# Tuning a minibinder against a muconolactone isomerase domain

The target was a muconolactone isomerase domain-containing protein from Bacteroidota.

Target sequence: MNRIAVITTKYASNYPDVDFEALKQKEIPMVMKWKEEGIIENFFVRTDANGAMLFFKDMEMEQVANKIESLPFFPYLEKVEYIDLNKIF

Starting minibinder: SESEKLAARSEIKLRLKRIERLLNRMAVIAEEIKSGEGGGAEKKFKKLFSLFLFALDVLKKAIKVYKENN

Structure prediction before any mutation:
Amino acid sequence: MNRIAVITTKYASNYPDVDFEALKQKEIPMVMKWKEEGIIENFFVRTDANGAMLFFKDMEMEQVANKIESLPFFPYLEKVEYIDLNKIF
Amino acid sequence: SESEKLAARSEIKLRLKRIERLLNRMAVIAEEIKSGEGGGAEKKFKKLFSLFLFALDVLKKAIKVYKENN
Repeated sequence: MNRIAVITTKYASNYPDVDFEALKQKEIPMVMKWKEEGIIENFFVRTDANGAMLFFKDMEMEQVANKIESLPFFPYLEKVEYIDLNKIF
Repeated sequence: SESEKLAARSEIKLRLKRIERLLNRMAVIAEEIKSGEGGGAEKKFKKLFSLFLFALDVLKKAIKVYKENN
């Protein structure tokens, strides 16, 4: 089964005027809806809060990119990586 | 690779959003300067303009990477 990992990096200190907690409150429901739809398997947030990892199931790469680009955090990201994966077990 | 192409596309989009925000902030400060309200408004504008020039340089580099993958 195909998986796409998305790895995001941000440095919140570069945006001291941005309320990232408010953005988080908007973003979490969006990702939770994707989990309910069955298109995300896992969502991790780095312990230093400087990024996240999302694992999408059975989706095309461009569909994943479109979803990431719609997220409230997207304009404040430093880097986004997309990695195509085969799930072994 | 498609993943490299889409990462480069996303990079350009996020850099454009950063520039849009800087331009919007600069526009607000320019209005303050025009109205004569702001002690310090010109200094704020100069700071924002420096950040804008840096953001443009970063955007130019992101566009170069995109062209190299497309």

Every structure and binding outcome here was predicted by computation, and none was measured.

## The middle of the first helix

The first design carried L14Q, replacing a leucine in the binder's first helix that rested against the target's Phe74 and Leu77. The L14Q form was predicted to perform worse than the starting design, which stayed on as the current lead. No reliable bound arrangement emerged, probably because a polar amide was a poor partner for those hydrophobic side chains.

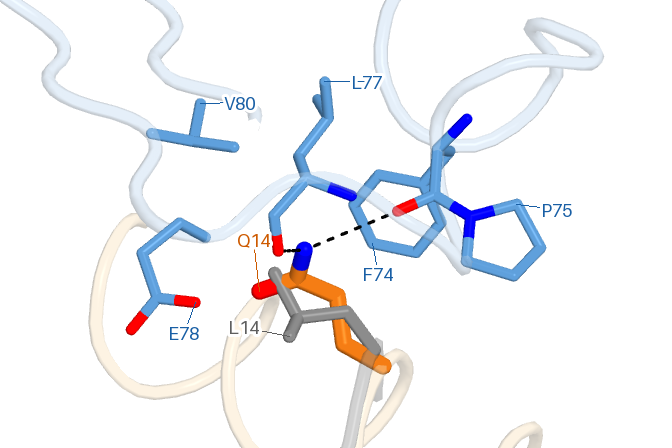
L14Q, with the old side chain in gray, the new one in orange and target residues, including Phe74 and Leu77, in blue. Dashes in these pictures mark polar contacts in a single prediction; the discussion ignores those that don't recur across predictions.

S10V changed a binder serine that hydrogen-bonded to the target's Glu69 and Tyr82 and lay against Glu69 and Phe74. Relative to the current lead, it made for a far poorer predicted binder. The complex could not be modelled with confidence. Valine lacks a hydroxyl and adds bulk, and either difference could have mattered.

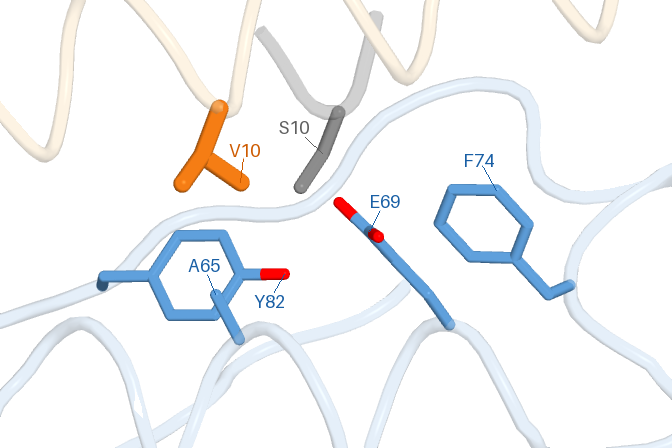
S10V among target Ala65, Glu69, Phe74 and Tyr82.

L14I exchanged the leucine touching the target's Phe74 and Leu77 for its isomer. This rendered the binder far more potent in the predictions, and the design became the current lead. Ile14 kept the same partners. Elsewhere, binder Ser3 traded its packing for a hydrogen bond to the backbone of target Tyr82, and binder Arg21 gained one to target Tyr15. Branching closer to the backbone may have seated the whole helix better.

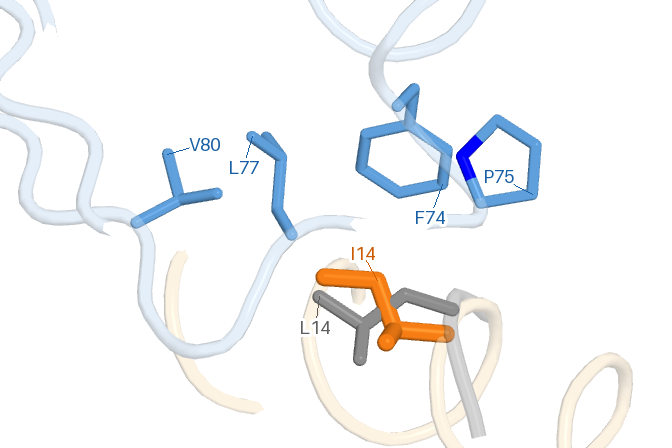
L14I beside target Phe74, Pro75, Leu77 and Val80.

E11Q removed the charge from a first-helix glutamate that had no lasting contact with the target. The variant's computed affinity was higher than that of the current lead, and E11Q was carried forward with L14I. Gln11 hydrogen-bonded to the backbone of target Glu78, although binder Arg21 lost its hydrogen bonds. A neutral amide could probably approach that acidic residue more easily than a carboxylate could.

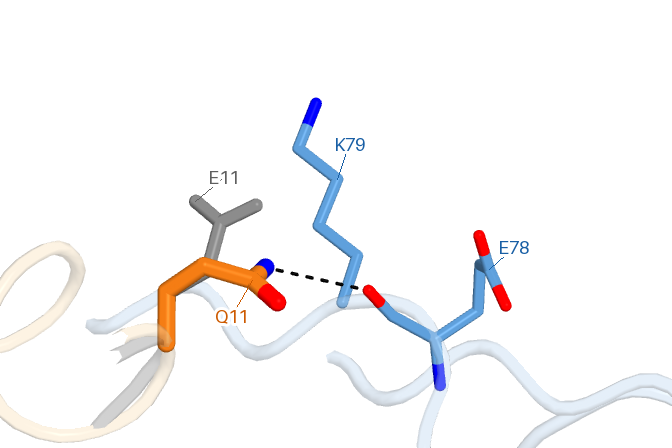
E11Q next to target Glu78 and Lys79.

## The acidic patch and the binder's two ends

R9I/S10F/K17H altered the contact face of the first helix. Binder Arg9 had formed salt bridges with target Glu62 and Glu69 and a hydrogen bond with Asn66, while binder Ser10 bonded to target Glu69 and Tyr82, and binder Lys17 leaned on target Pro75. Applied to the current lead, the set strongly disfavored predicted binding and left no trustworthy complex. Lost charge pairing and crowding by phenylalanine were both plausible causes.

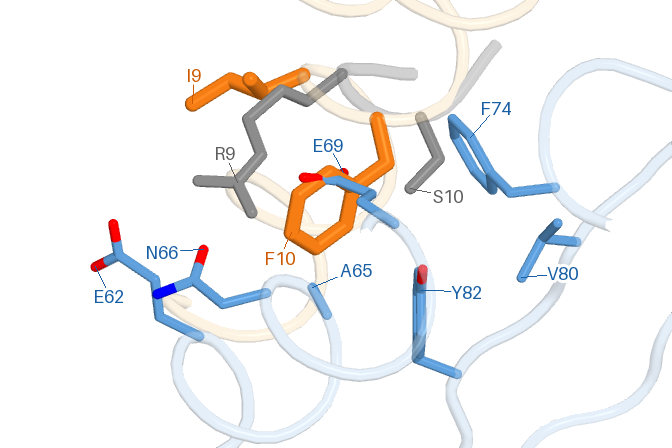
R9I/S10F laid onto the earlier design's pose, with target Glu62, Glu69, Phe74 and Tyr82.

V65I enlarged a valine in the binder's second helix that made no steady contact with the target. This form performed about on a par with the current lead in the predictions and was not kept. Ile65 also stayed clear of the target, which likely explained the lack of effect.

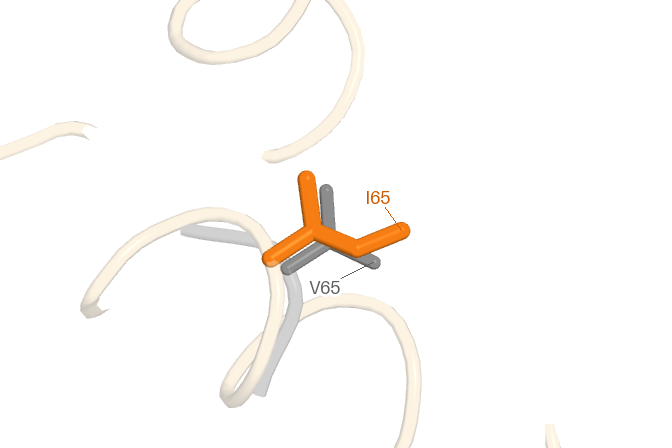
V65I, with no target residue near enough to be drawn.

In S3E/L6E/V28K, all the substitutions introduced charge into the first helix. Binder Ser3 had touched target Met61 and bonded to the Tyr82 backbone, binder Leu6 nestled among target Met61, Glu62, Ala65 and Tyr82, and binder Val28 had no regular partner. The result was a much poorer modelled binder than the current lead, with no dependable placement. Forcing a carboxylate into a largely hydrophobic site beside target Glu62 was a likely problem, though L6E was never tried alone.

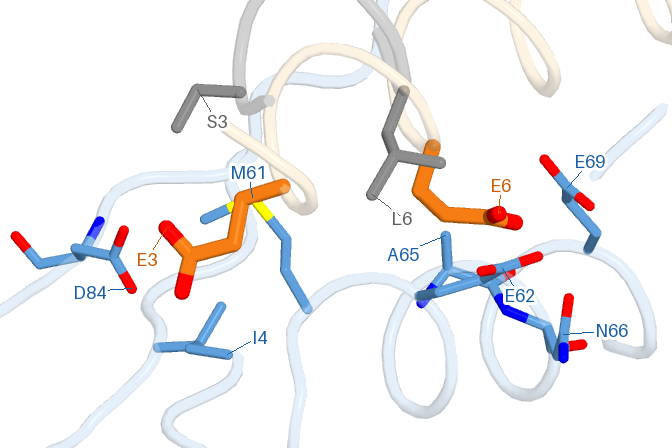
S3E/L6E superimposed on the earlier design's pose, with target Met61, Glu62, Ala65 and Asp84.

## Around the target's Tyr15 and Glu78

A7Y/R18F/R21I replaced binder Arg18, which hydrogen-bonded to target Tyr15 and paired with Glu78. It also replaced binder Ala7, which grazed target Val80 and Tyr82, and binder Arg21, by then only brushing target Tyr15, Val18 and Tyr76. The substitutions rendered the binder far less potent by computation.

Each new side chain found target surface: Tyr7 on Lys79, Val80 and Glu81, Phe18 on Tyr15 and Tyr76, and Ile21 on Pro75 and Tyr76. However, target Glu78 lost its salt bridges to binder Arg15 and Arg18. The added packing apparently did not repay the lost polar contacts.

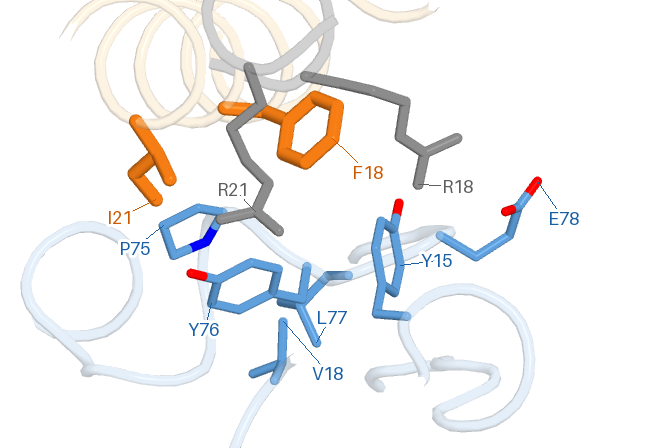
R18F/R21I near target Tyr15, Pro75, Tyr76 and Glu78.

R18H changed only the arginine linking the binder to target Tyr15 and Glu78. Its predicted affinity was lower than the current lead's. His18 held no stable contact, and binder Ser3 slipped off target Met61. Being shorter and mostly neutral, histidine probably could not take over the arginine's interactions, and nothing was gained elsewhere to compensate.

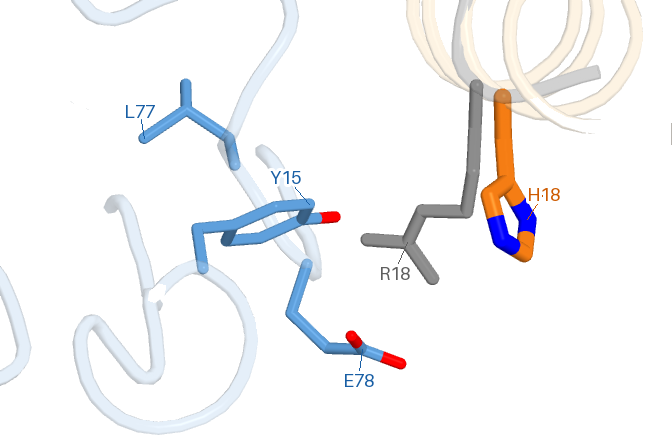
R18H with target Tyr15, Leu77 and Glu78.

L6F/R9W/R18V substituted that same arginine, along with binder Leu6, seated by target Met61 and Tyr82, and binder Arg9, paired with target Glu62 and Glu69. On the current lead, the combination heavily disfavored modelled binding. No convincing binding mode was found. The aromatic rings may have been too bulky, and removing both arginines probably weakened the attraction to an acidic surface.

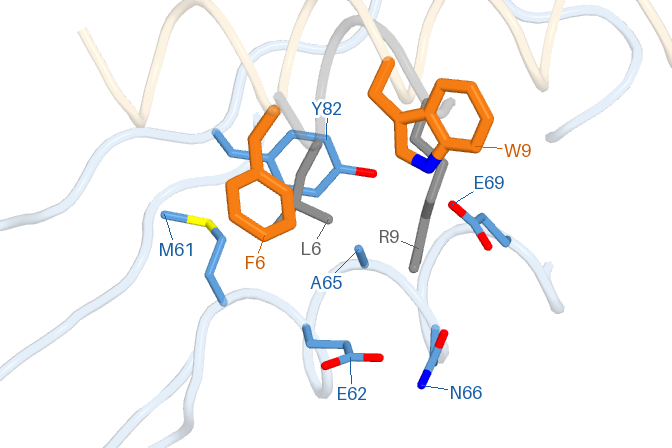
L6F/R9W facing target Met61, Glu62, Glu69 and Tyr82.

I14M put a longer, unbranched side chain in place of the isoleucine on target Phe74 and Leu77. The I14M form was predicted to perform far worse than the current lead. Met14 kept those partners and reached target Val80, and binder Arg25 paired with target Asp17. Yet binder Ser3 lost its hydrogen bond and binder Arg18 its salt bridge, suggesting that the extra length nudged the helix out of its favored position.

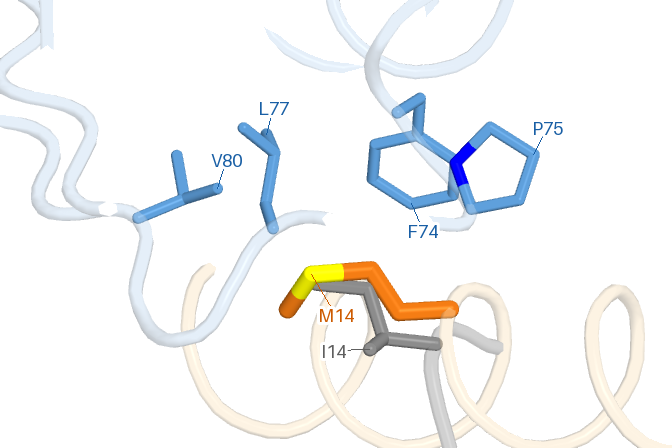
I14M against target Phe74, Leu77 and Val80.

R18E/R25K/V58T reversed the charge of the arginine bound to target Tyr15 and Glu78. It also changed Arg25 in the binder's first helix and Val58 in its second, neither consistently in contact. Relative to the current lead, this made a better predicted binder, and the whole set was carried forward.

Glu18 only skimmed target Tyr15 and Thr58 stayed off the interface, but Lys25 formed a salt bridge with target Asp17. Binder Arg15 gave up its salt bridge to target Glu78 and bonded to the Leu77 backbone, while binder Arg21 regained hydrogen bonds to target Tyr15 and the Pro75 backbone. This network may have outweighed the loss of the arginine, though no single substitution could be credited.

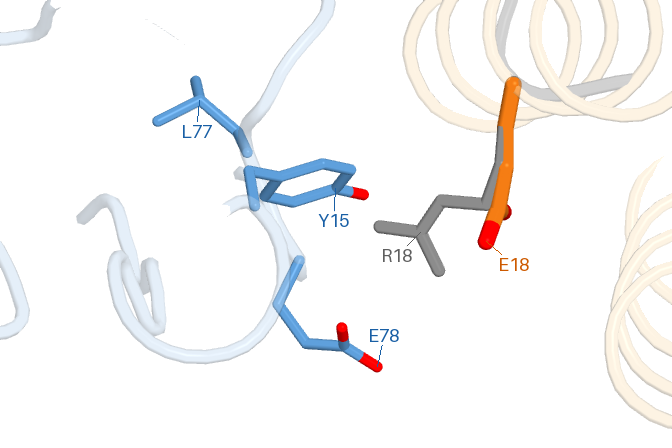
R18E with target Tyr15, Leu77 and Glu78.

## Along the target's Phe74, Pro75 and Tyr76

S10K/K13H/E18I replaced the binder serine bonded to target Glu69 and Tyr82, the lysine that paired with target Glu69 and lay across Phe74, and the glutamate skimming target Tyr15. It rendered the binder much less potent in the predictions, and its position on the target became uncertain. Lysine may have been too large for the serine's site, consistent with the valine and phenylalanine designs, but the other substitutions could have contributed.

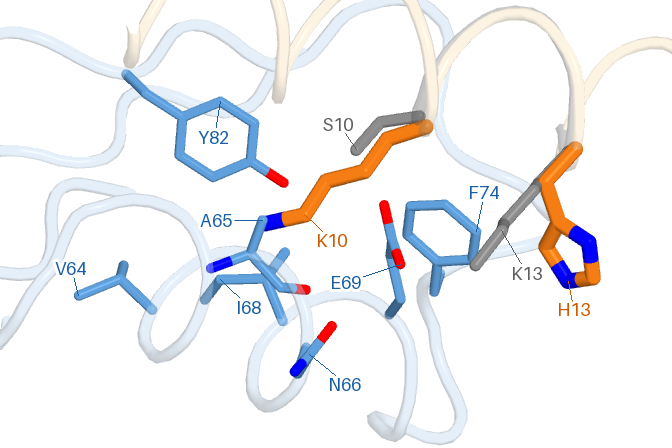
S10K/K13H overlaid on the earlier design's pose, with target Ala65, Glu69, Phe74 and Tyr82.

K17L swapped out the first-helix lysine resting on target Pro75. The variant's expected affinity was about the same as that of the current lead, which was retained. Leu17 rested on the same proline, while binder Arg21 lost its bond to target Tyr15. The proline contact seemed to need only a stretch of hydrocarbon, which either side chain could supply.

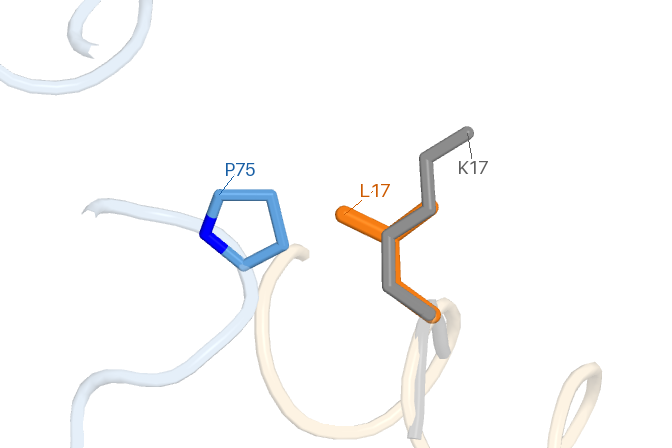
K17L beside target Pro75.

K13R/I14Y/R15I changed consecutive binder residues: the lysine on target Glu69 and Phe74, the isoleucine on target Phe74 and Leu77, and the arginine bonded to the target's Leu77 backbone. Applied to the current lead, it disfavored computed binding.

Arg13 preserved the lysine's contacts. Tyr14 left target Phe74 to lie along Pro75 through Glu78 and hydrogen-bond to Tyr15, and Ile15 found no steady partner. Binder Gln11, Arg21 and Lys25 each lost a polar contact, so disruption of that network was a plausible cause.

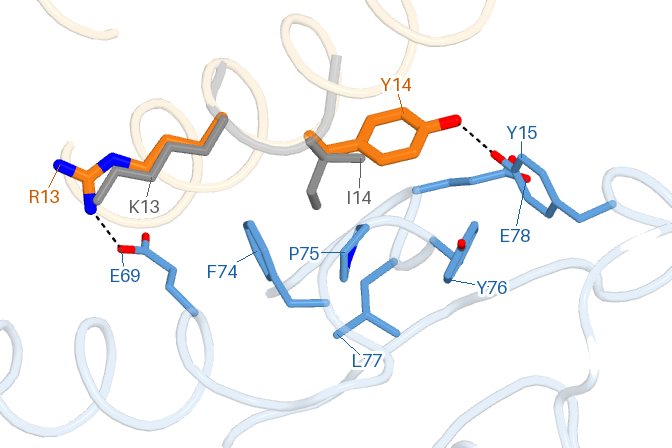
K13R/I14Y with target Tyr15, Glu69, Phe74 and Leu77.

R21P replaced the arginine that hydrogen-bonded to target Tyr15 and the Pro75 backbone and lay against Tyr76. In the predictions, this form performed far worse than the current lead. Pro21 made no persistent contact, and binder Lys25 lost its salt bridge to target Asp17. Proline cannot donate hydrogen bonds, and it may also have distorted the first helix.

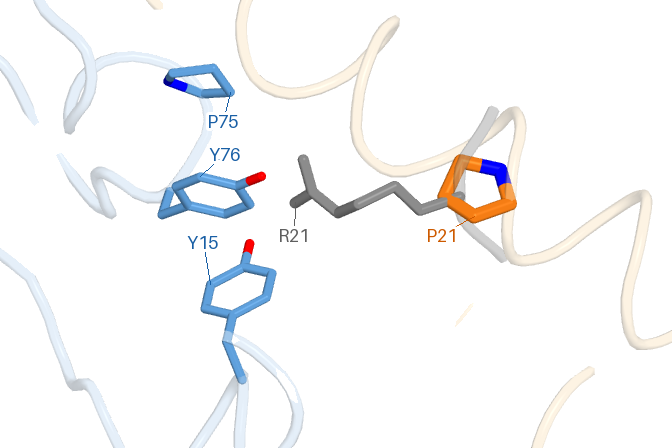
R21P near target Tyr15, Pro75 and Tyr76.

## The target helix from Met61 to Glu69

E2H/S3M/K13H altered binder Glu2 and Ser3, both touching target Met61, with the serine also bonded to the target's Tyr82 backbone. It removed the lysine on target Glu69 and Phe74 as well. The set made a poorer predicted binder than the current lead. His2 still touched target Met61, and Met3 spread over target Met61, Tyr82, Ile83 and Asp84, but His13 kept only target Phe74. Broader packing apparently failed to offset the missing hydrogen bond and salt bridge.

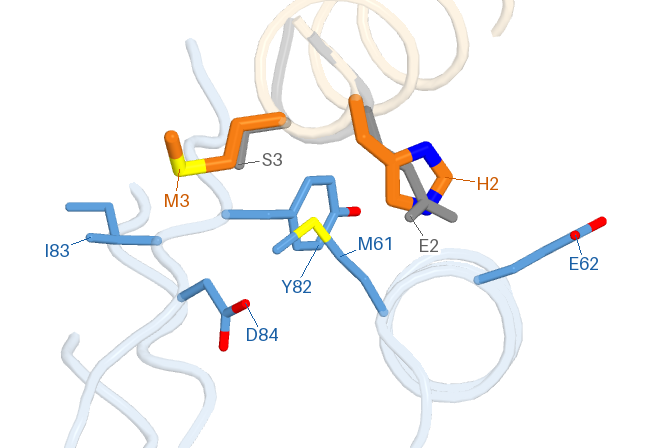
E2H/S3M beside target Met61, Tyr82, Ile83 and Asp84.

R9N/I14M/R15Y replaced the arginine paired with target Glu62 and Glu69, the isoleucine on target Phe74 and Leu77, and the arginine bonded to the target's Leu77 backbone. Its modelled affinity was far lower than the current lead's, and no credible complex formed. I14M had already fared badly alone, and losing the positive charges may have compounded the damage.

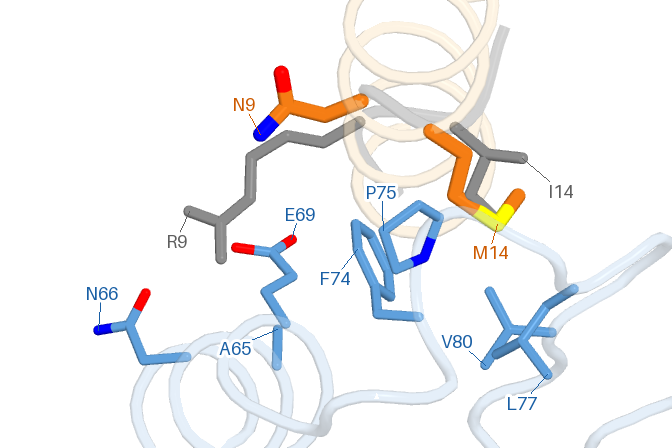
R9N/I14M with target Asn66, Glu69, Phe74 and Leu77.

## What this target wants from a binder

The best design overall was E11Q/L14I/R18E/R25K/V58T. It was predicted to bind far better than the starting design, through a confidently modelled interface.

Final sequence: SESEKLAARSQIKIRLKEIERLLNKMAVIAEEIKSGEGGGAEKKFKKLFSLFLFALDTLKKAIKVYKENN

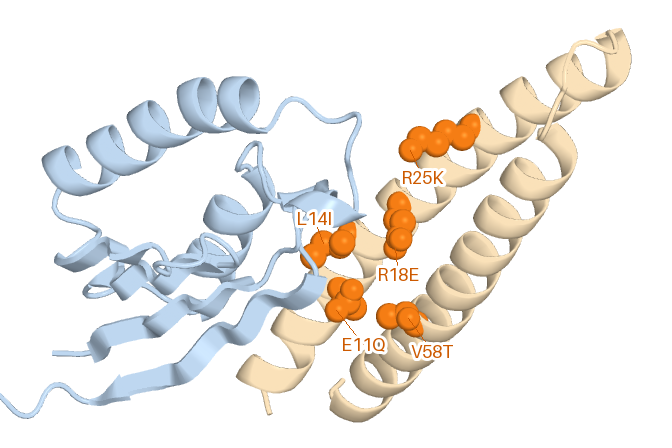
The final complex, with the target in pale blue, the binder in pale orange and side chains that differ from the start as orange spheres.

The predictions favored an interface carried by the binder's first helix, with aliphatic side chains of the right shape. Leucine at position 6 sat by target Met61 and Tyr82, and isoleucine was the best residue tried at position 14, against target Phe74 and Leu77. Between them, position 10 favored a small serine able to hydrogen-bond to target Glu69 and Tyr82.

Around that core, the predictions favored positive charges facing the target's acids: binder Arg9 and Lys13 at the patch formed by target Glu62 and Glu69, and binder Lys25 by target Asp17. Binder Gln11, Arg15 and Arg21 supplied hydrogen bonds to the target backbone between Pro75 and Glu78. Several of these positions were changed only in combination, so their individual worth remained uncertain. Position 17 accepted either lysine or leucine.

The predictions argued against glutamine or methionine at position 14, larger residues at 10, proline at 21 and, more tentatively, acidic or bulky residues at 6. Designs that traded salt bridges and hydrogen bonds for extra hydrophobic contact were repeatedly predicted to bind less well.